Interface mutations in a minibinder designed against Arabidopsis F-box protein At3g56470

The target is the F-box protein At3g56470 from Arabidopsis thaliana.

Target sequence: MVTRRRSKKKKKTKRKKQSSKEKEKYQTFINLPCDLLQLVISRLPLKDNIRASAVCKTWHEACVSLRVIHTSPWLIYFSKTDDSYELYDPSMQKNCNLHFPELSGFRVCYSKDGWLLMYNPNSYQLLFFNPFTRDCVPMPTLWMAYDQRMAFSCAPTSTSCLLFTVTSVTWNYITIKTYFANAKEWKTSVFKNRLQRNFNTFEQIVFSNGVFYCLTNTGCLALFDPSLNYWNVLPGRPPKRPGSNGCFMTEHQGEIFLIYMYRHMNPTVLKLDLTSFEWAERKTLGGLTIYASALSSESRAEQQKQSGIWNCLCLSVFHGFKRTCIYYKVDEESEVCFKWKKQNPYENIWIMPPLNLIDLPLFDHRI

Starting sequence of the 96-residue binder: SKVKITIRVEVTGDPEELEEFWQKIWELVEELAEKLGVSWDIYVTMNQGKLEIRVEVKFEDPEEARELAERIKELVEKIAKEMGLEVEIEVKVEEK

Predicted complex (target, then binder):
């Protein structure tokens, strides 16, 4: 059933009725009841949703509203060979390829809030990139070691955006560099190293409630509070079974989750208790769906069970020189593996599209 | 511990000199605190050619704490002079 305002409207005289009858049909179609309009629009792929939103104000509001409610993360993949990237919406099984040669030589360091932090190891250039708007925000240069992690607190369009990295760890101290938007240069802070001697690297960083939480490869959790210029190591250790082959950490509404992947058992989900700093296993996500990849984690509270991705882990993993998306239904302990185009050897990353995707000039006709 | 000594050191200079300076101060404080068996922390911040070092030492006796604070101040000033750096030092002794 179509929910557009294209319905026919009758006029009083027969000779005017042919032209008015066609105009009335259009007006009647456009003026469909809201629930019928929403049903029609909910079945459209994103490209057609964007096109439908140009019909009239009523359709525009309905299309945008449904995009807000049903928006889920997309996957992004950067080609190293032709200065392009691919955006893929798994929910609609649609992709687009976009050229952006200005990012040649850059790699992704971190992803959050629809933004990628990008680094060129040859020029030491650092910038934010939004792959949907194609906006770039350059940052001051910084030399980074190969395995060095960097994170940020929020979108670079905010005056509160803060970049964070650990640049050096020695047996007795840790060096942290931060950059607050519009500063002239990086700030360096050095703290006593309180990590265990078997620390090798940080695996995951998330920002939550003003604090960066950093997980080491040995399960040690540290925090950095930039407002206090304060670094410390937290006492809890996540229960990690032998044979873990992957780790993801995410934040949702002040809650911190850790996901361990295993070769021969289902992934485990752990939640940090911010009072005791102990990790507790979760057997359900309470309707939350977590989208995780090597350099980012996104999360979405699913409002309706009929979506099929309610209470899931959606993991972007690298297996056999293929990028793969694996879905685990946490309460059913079952796995669904989606296999799309075989591509060598580059990671894909979950990223959240902007709420106003329709206003983007690059998306409307290349899908 | 009954007493907290805070020593705040501020220096302006070029980044390589500042990095050498804070590392020397760190080694100094670590050696002294180890010999005295006292709890210590150090915080270093370098921003826009300015170096701030904050040393915190916890001690039991206020008079000995003041003596230690003056000794650290003297040694910091000596190191700064040897490196040709101008330093500003503030010492604060707080009782619990």
């Amino acid at each position: 059933m179509v929910t557009r305002r294209r319905s026919k409207k009758k006029k009083k005289t027969k000779r005017k009725k042919q032209s008015s009858k066609e105009k009335e049909k259009y007006q009647t179609f456009i003026n469909l009841p809201c629930d019928l309009l929403q049903l029609v629009i909910s079945r459209l792929p994103l490209k057609d949703n964007i096109r439908a939103s140009a019909v009239c104000k009523t359709w525009h509001e309905a299309c945008v509203s449904l995009r807000v409610i049903h928006t889920s993360p997309w996957l992004i993949y950067f080609s190293k060979t032709d200065d392009s990237y691919e955006l893929y919406d798994p929910s609609m099984q649609k992709n687009c390829n976009l050229h952006f040669p200005e990012l040649s030589g850059f790699r992704v360091c971190y992803s959050k809030d629809g933004w990628l932090l990008m680094y060129n190891p040859n020029s030491y250039q650092l910038l934010f990139f939004n792959p949907f708007t194609r906006d770039c925000v350059p940052m001051p240069t910084l030399w980074m070691a190969y395995d060095q992690r960097m994170a940020f607190s929020c979108a670079p369009t905010s005056t509160s955006c803060l970049l964070f990295t650990v640049t050096s760890v020695t047996w007795n101290y840790i060096t942290i560099k931060t950059y607050f938007a519009n500063a002239k240069e990086w700030k360096t802070s050095v703290f006593k190293n309180r990590l265990q001697r078997n620390f090798n690297t940080f695996e995951q960083i998330v920002f939550s409630n003003g604090v960066f939480y950093c997980l080491t490869n040995t399960g040690c959790l540290a925090l950095f509070d930039p407002s206090l210029n304060y670094w410390n190591v937290l006492p809890g250790r996540p229960p990690k079974r032998p044979g873990s082959n992957g780790c993801f950490m995410t934040e949702h509404q002040g809650e911190i989750f850790l996901i361990y992947m295993y070769r021969h058992m289902n992934p485990t989900v752990l939640k940090l208790d911010l009072t005791s700093f102990e990790w507790a296993e979760r057997k359900t996500l309470g309707g939350l769906t977590i989208y995780a990849s090597a350099l980012s984690s996104e999360s979405r509270a699913e409002q309706q069970k009929q979506s099929g991705i309610w209470n899931c882990l959606c993991l972007s993993v690298f297996h056999g020189f293929k990028r793969t998306c694996i879905y685990y239904k946490v309460d059913e302990e079952s796995e669904v593996c989606f296999k799309w185009k075989k591509q060598n050897p580059y990671e894909n990353i979950w990223i959240m599209p902007p709420l106003n995707l329709i206003d983007l000039p690059l998306f409307d006709h290349r899908i | 511990s009954k007493v907290k000594i805070t020593i705040r050191v501020e220096v302006t200079g070029d980044p390589e000199e500042l990095e050498e300076f804070w590392q020397k101060i760190w080694e100094l404080v670590e050696e002294l605190a180890e010999k005295l068996g006292v709890s210590w922390d150090i915080y270093v911040t370098m921003n826009q050619g300015k170096l701030e070092i904050r040393v915190e030492v916890k001690f039991e006796d206020p008079e000995e704490a003041r003596e230690l604070a003056e000794r650290i101040k003297e040694l910091v000033e000596k190191i700064a002079k040897e490196m040709g750096l101008e330093v500003e030092i503030e010492v604060k002794v707080e009782e619990k």

All structures here are computed, and each mutant is judged on a prediction of its interface rather than on a measured affinity.

The first mutant changes binder Tyr43 to Ile, Met46 to Arg and Asn47 to Leu, and is predicted to be strongly deleterious. All three positions lie in the binder's second strand. In the starting design, Tyr43 rests against target Phe191, Met46 forms a backbone hydrogen bond with target Thr188, and Asn47 contacts target Lys187. The mutant cannot be placed reliably on the target. Loss of the aromatic contact or a new positive charge near Lys187 could be responsible, but the mutations are not separated. The starting design remains the parent sequence.

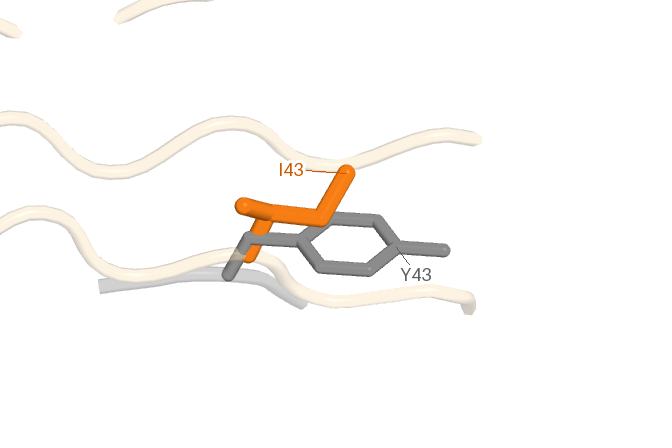
Binder Tyr43 to Ile, with the old side chain gray and the new one orange; target residues, blue in the close-ups, are too distant to be drawn here. Each close-up shows one of several predicted models, with close polar atoms joined by dashes; the description keeps to bonds found in a majority of the models.

With Asp41 to Glu, Met46 to Leu and Asn47 to Asp, computed binding goes up. These second-strand positions keep their target partners: Glu41 forms the salt bridge with Arg194, Leu46 makes the backbone hydrogen bond with Thr188, and Asp47 lies against Lys187. In the adjoining loop, binder Gln48 loses its packing against target Glu185. A carboxylate beside Lys187 plausibly adds electrostatic attraction, although no single mutation can be credited. All three are carried into the new parent sequence.

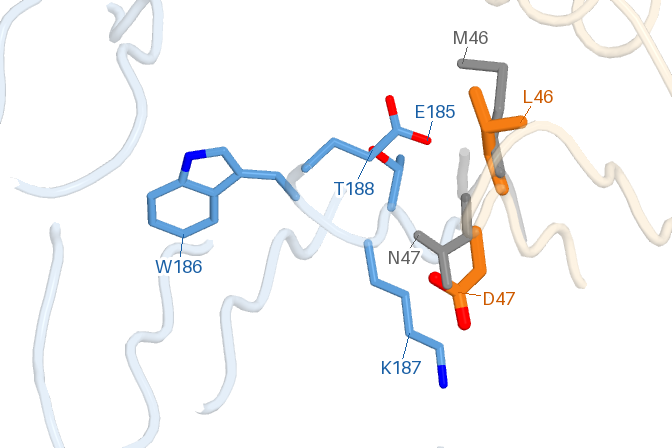
Binder Met46 to Leu and Asn47 to Asp, with target Glu185, Trp186, Lys187 and Thr188.

Thr45 to Tyr, made alone, sends computed binding sharply down. In the parent sequence this second-strand threonine touches target Lys187 and hydrogen bonds to target Asn229, whereas the mutant has no dependable binding mode. Tyrosine retains a hydroxyl but holds it at the end of a large ring, which probably cannot fit the same space or reach the same partner. Thr45 is retained.

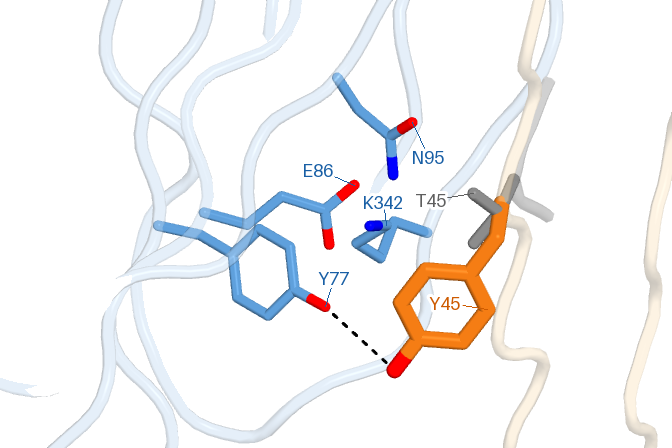
Binder Thr45 to Tyr, with target Tyr77, Glu86, Asn95 and Lys342.

Ser39 to Gln is predicted to be neutral. Position 39 also belongs to the second strand, but neither side chain makes a consistent contact with the target, so exchanging one uncharged polar residue for another appears to matter little. The parent sequence is unchanged.

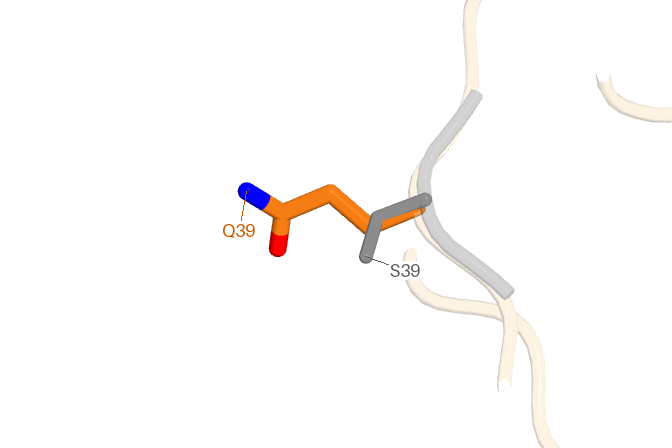
Binder Ser39 to Gln, with no target residue near enough to be drawn.

The next mutant combines Trp26 to Tyr, Glu41 to Asp and Asp47 to Asn, and computed binding falls steeply. Trp26, in the first helix, packs against target Tyr173, Val190, Phe191 and Lys192, while Glu41 and Asp47 meet target Arg194 and Lys187. The mutant's position on the target is uncertain. Because Asp41 and Asn47 both support a defined interface in the starting design, the smaller ring at position 26 is the likeliest cause, though the two reversions may contribute. None of the mutations is kept.

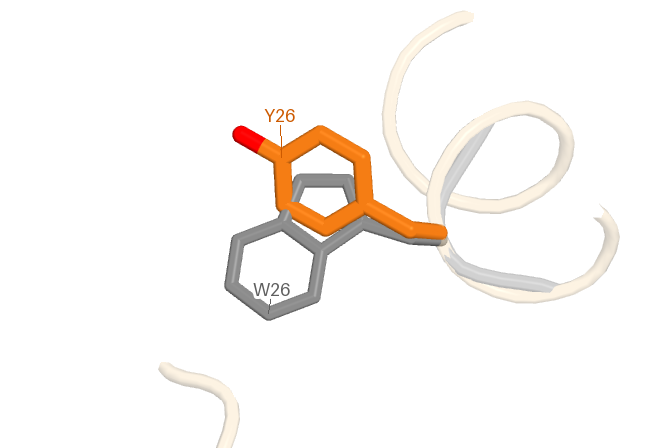
Binder Trp26 to Tyr, with no target residue within drawing distance.

Ser39 to Glu is predicted to be beneficial. The contacts do not explain this, since glutamate, like serine, has no steady partner on the target. Glutamine is similar in size and is neutral here, which suggests an effect of charge, perhaps a longer-range attraction to target Lys192 and Arg194. Glu39 joins the parent sequence.

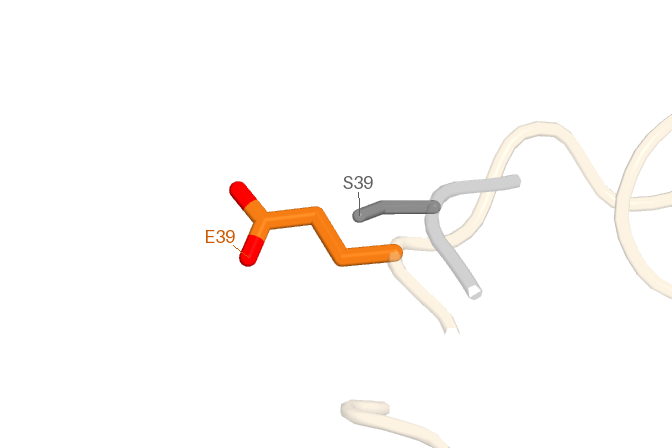
Binder Ser39 to Glu, with no target residue close enough to appear.

When Asp47 is changed to Ser, computed binding goes down by a large margin. Serine still contacts target Lys187, and binder Glu30 even gains a hydrogen bond to target Asn172, so the contacts alone do not account for the drop. Loss of the negative charge beside Lys187 is a reasonable inference. Size may also count, as uncharged asparagine is accommodated here in the starting design. Asp47 stays.

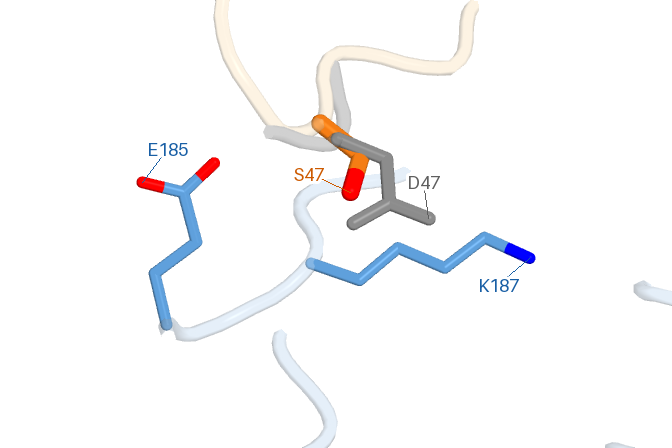
Binder Asp47 to Ser, with target Glu185 and Lys187.

Thr45 to Ala is predicted to be highly deleterious. Alanine lacks the hydroxyl that bonds to target Asn229, offers less surface to target Lys187 and is less inclined to form a strand. No reliable complex emerges for this mutant. With both a larger and a smaller replacement disfavored, the site appears to need a close fit, and the parent sequence keeps threonine.

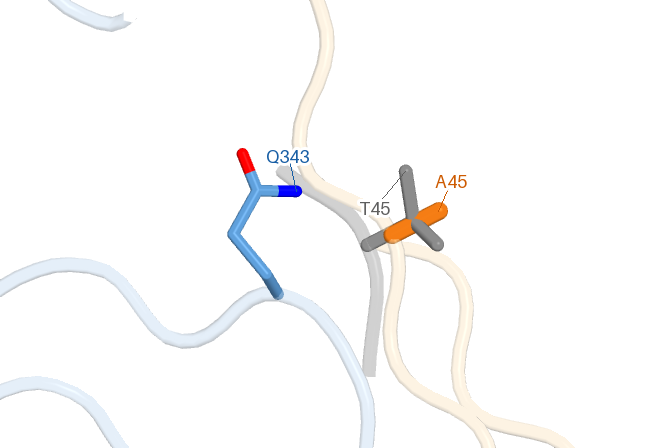
Binder Thr45 to Ala, with target Gln343.

Pairing Trp22 to Tyr with Thr45 to Ser greatly lowers computed binding. In the parent sequence, Trp22 extends from the first helix onto target Tyr173 and Val190, and Thr45 engages target Lys187 and Asn229. The mutant docks too uncertainly for its contacts to be assigned. Both mutations are conservative, but tyrosine has less ring surface than tryptophan, and serine lacks threonine's methyl branch. Either loss could matter, and neither mutation is adopted.

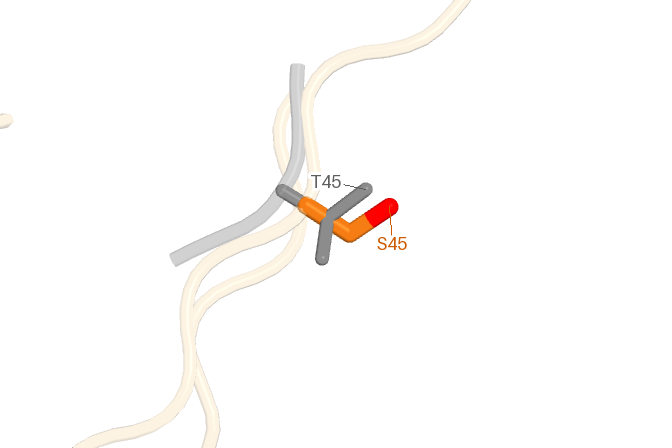
Binder Thr45 to Ser, with no target residue near enough to be shown.

A mutant carrying Gln23 to Asp, Trp26 to Leu and Trp40 to Asp is predicted to be strongly deleterious. Beforehand, Gln23 in the first helix only grazes target Tyr173, and Trp26 covers the patch formed by target Tyr173, Val190, Phe191 and Lys192. Trp40 in the second strand leans on Lys192 and hydrogen bonds to it through the binder backbone. Afterwards there is no well-defined interface. Leucine probably cannot replace the broad indole ring at position 26, although the two aspartates may share responsibility. The parent sequence stands.

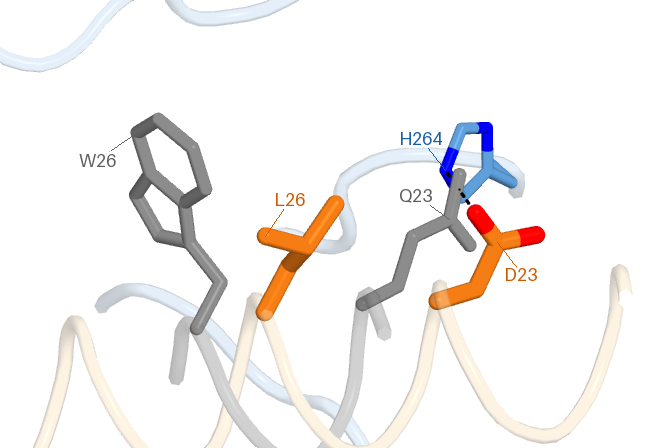
Binder Trp26 to Leu and Gln23 to Asp, with target His264.

Gln23 to Arg together with Trp40 to Asp is predicted to be beneficial. Arg23 turns the glancing contact with target Tyr173 into a hydrogen bond. Asp40 preserves the backbone hydrogen bond to target Lys192 and replaces the tryptophan packing with a salt bridge, and binder Glu30 gains a salt bridge to the same lysine. The gain may come from either site or both, and both mutations enter the parent sequence. Since Asp40 is accommodated here, the preceding mutant more likely suffers from Leu26 or Asp23.

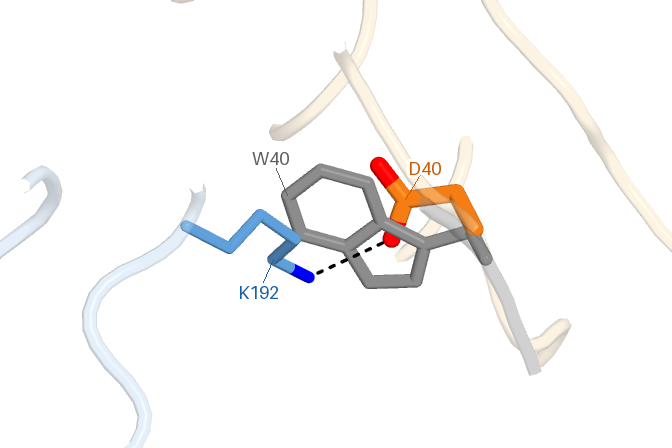
Binder Trp40 to Asp, with target Lys192.

With Asp40 to Trp, Leu46 to Asn and Gly49 to Lys, computed binding drops far below that of the parent sequence. The reversion removes the carboxylate that pairs with target Lys192. Leu46 bonds to target Thr188 through its backbone, which asparagine could also do, but asparagine is a poorer strand former and may loosen the pairing. Gly49 only brushes target Glu185, yet its loop may rely on backbone angles that suit glycine. These explanations remain tentative because the mutant has no trustworthy placement, and it is set aside.

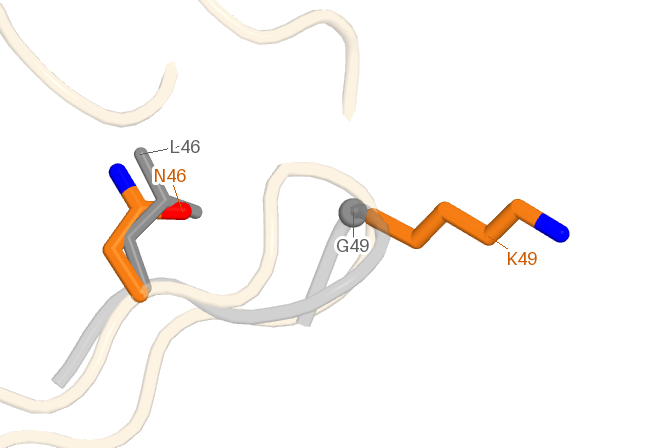
Binder Leu46 to Asn and Gly49 to Lys, with no target residue within drawing distance.

Trp22 to Met with Val44 to His is predicted to be severely deleterious. Both original residues pack against target Val190, and Val44, in the second strand, also pairs with its backbone. The mutant settles into no credible binding mode. A flexible methionine and a larger, more polar histidine probably disrupt this shared hydrophobic contact, though their separate effects are unknown. Trp22 and Val44 are retained.

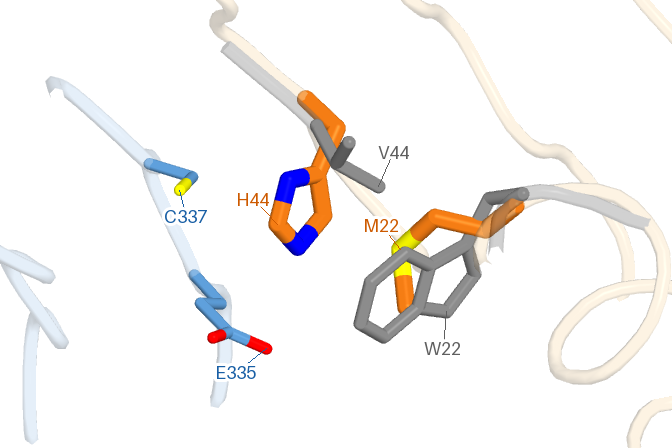
Binder Val44 to His and Trp22 to Met, with target Glu335 and Cys337.

Combining Trp22 to Met, Asp40 to Gln and Leu46 to Ser brings computed binding sharply down. The mutations remove the ring that lies on target Tyr173 and Val190, neutralize a partner of target Lys192, and put a small polar residue where the strand pairs with target Thr188. The resulting complex is too uncertain to interpret. Every mutant lacking Trp22 fares badly, but none changes it alone. These mutations are not carried forward.

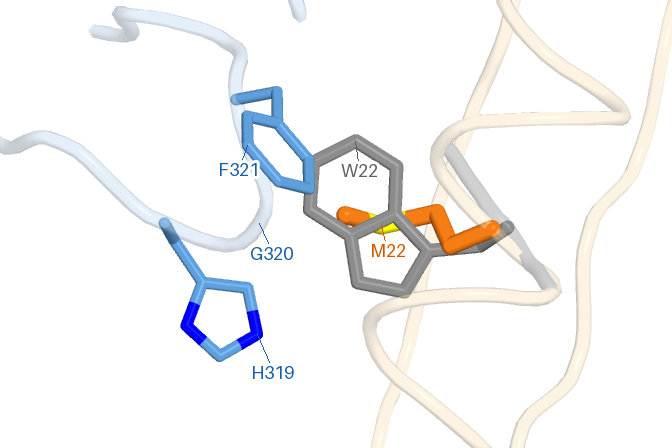
Binder Trp22 to Met, with target His319, Gly320 and Phe321.

The best design of the series differs from the start by Gln23 to Arg, Ser39 to Glu, Trp40 to Asp, Asp41 to Glu, Met46 to Leu and Asn47 to Asp. Its computed binding is far better than that of the starting design, and its interface is predicted with moderate confidence.

Final sequence: SKVKITIRVEVTGDPEELEEFWRKIWELVEELAEKLGVEDEIYVTLDQGKLEIRVEVKFEDPEEARELAERIKELVEKIAKEMGLEVEIEVKVEEK

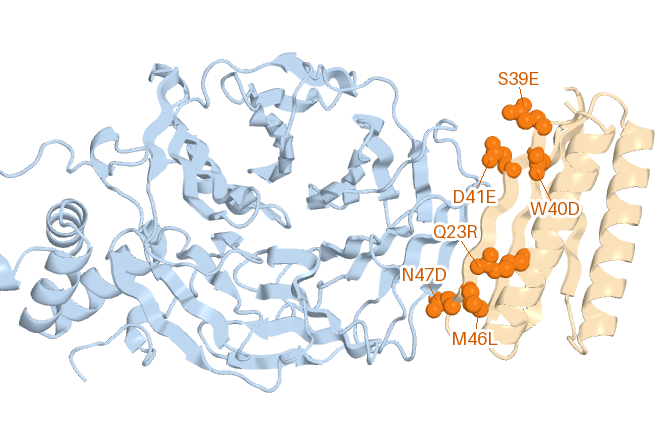
The whole final complex, with the target pale blue, the binder pale orange and the side chains that differ from the start as orange spheres.

Taken together, the predictions favor a binder whose second strand pairs with the target strand running from Lys187 to Lys192, through backbone hydrogen bonds from Val44 to target Val190 and from Leu46 to target Thr188. Along this strand they favor threonine at position 45, the requirement best supported by single mutations, and less certainly an aromatic ring at 43 and hydrophobic residues at 44 and 46. From the first helix, Trp22 and Trp26 supply broad aromatic cover for target Tyr173 and Val190, and Arg23 adds a hydrogen bond to Tyr173, although the evidence for these positions comes only from combined mutations.

Around this core, the predictions favor acidic side chains facing the target's basic ones: Glu30 and Asp40 at Lys192, Glu41 at Arg194 and Asp47 beside Lys187, with Glu39 helping despite having no steady contact. They disfavor tyrosine or alanine at binder position 45 and serine at 47. The combined mutants also argue against shrinking either helix tryptophan or placing polar or basic residues at positions 44 and 46.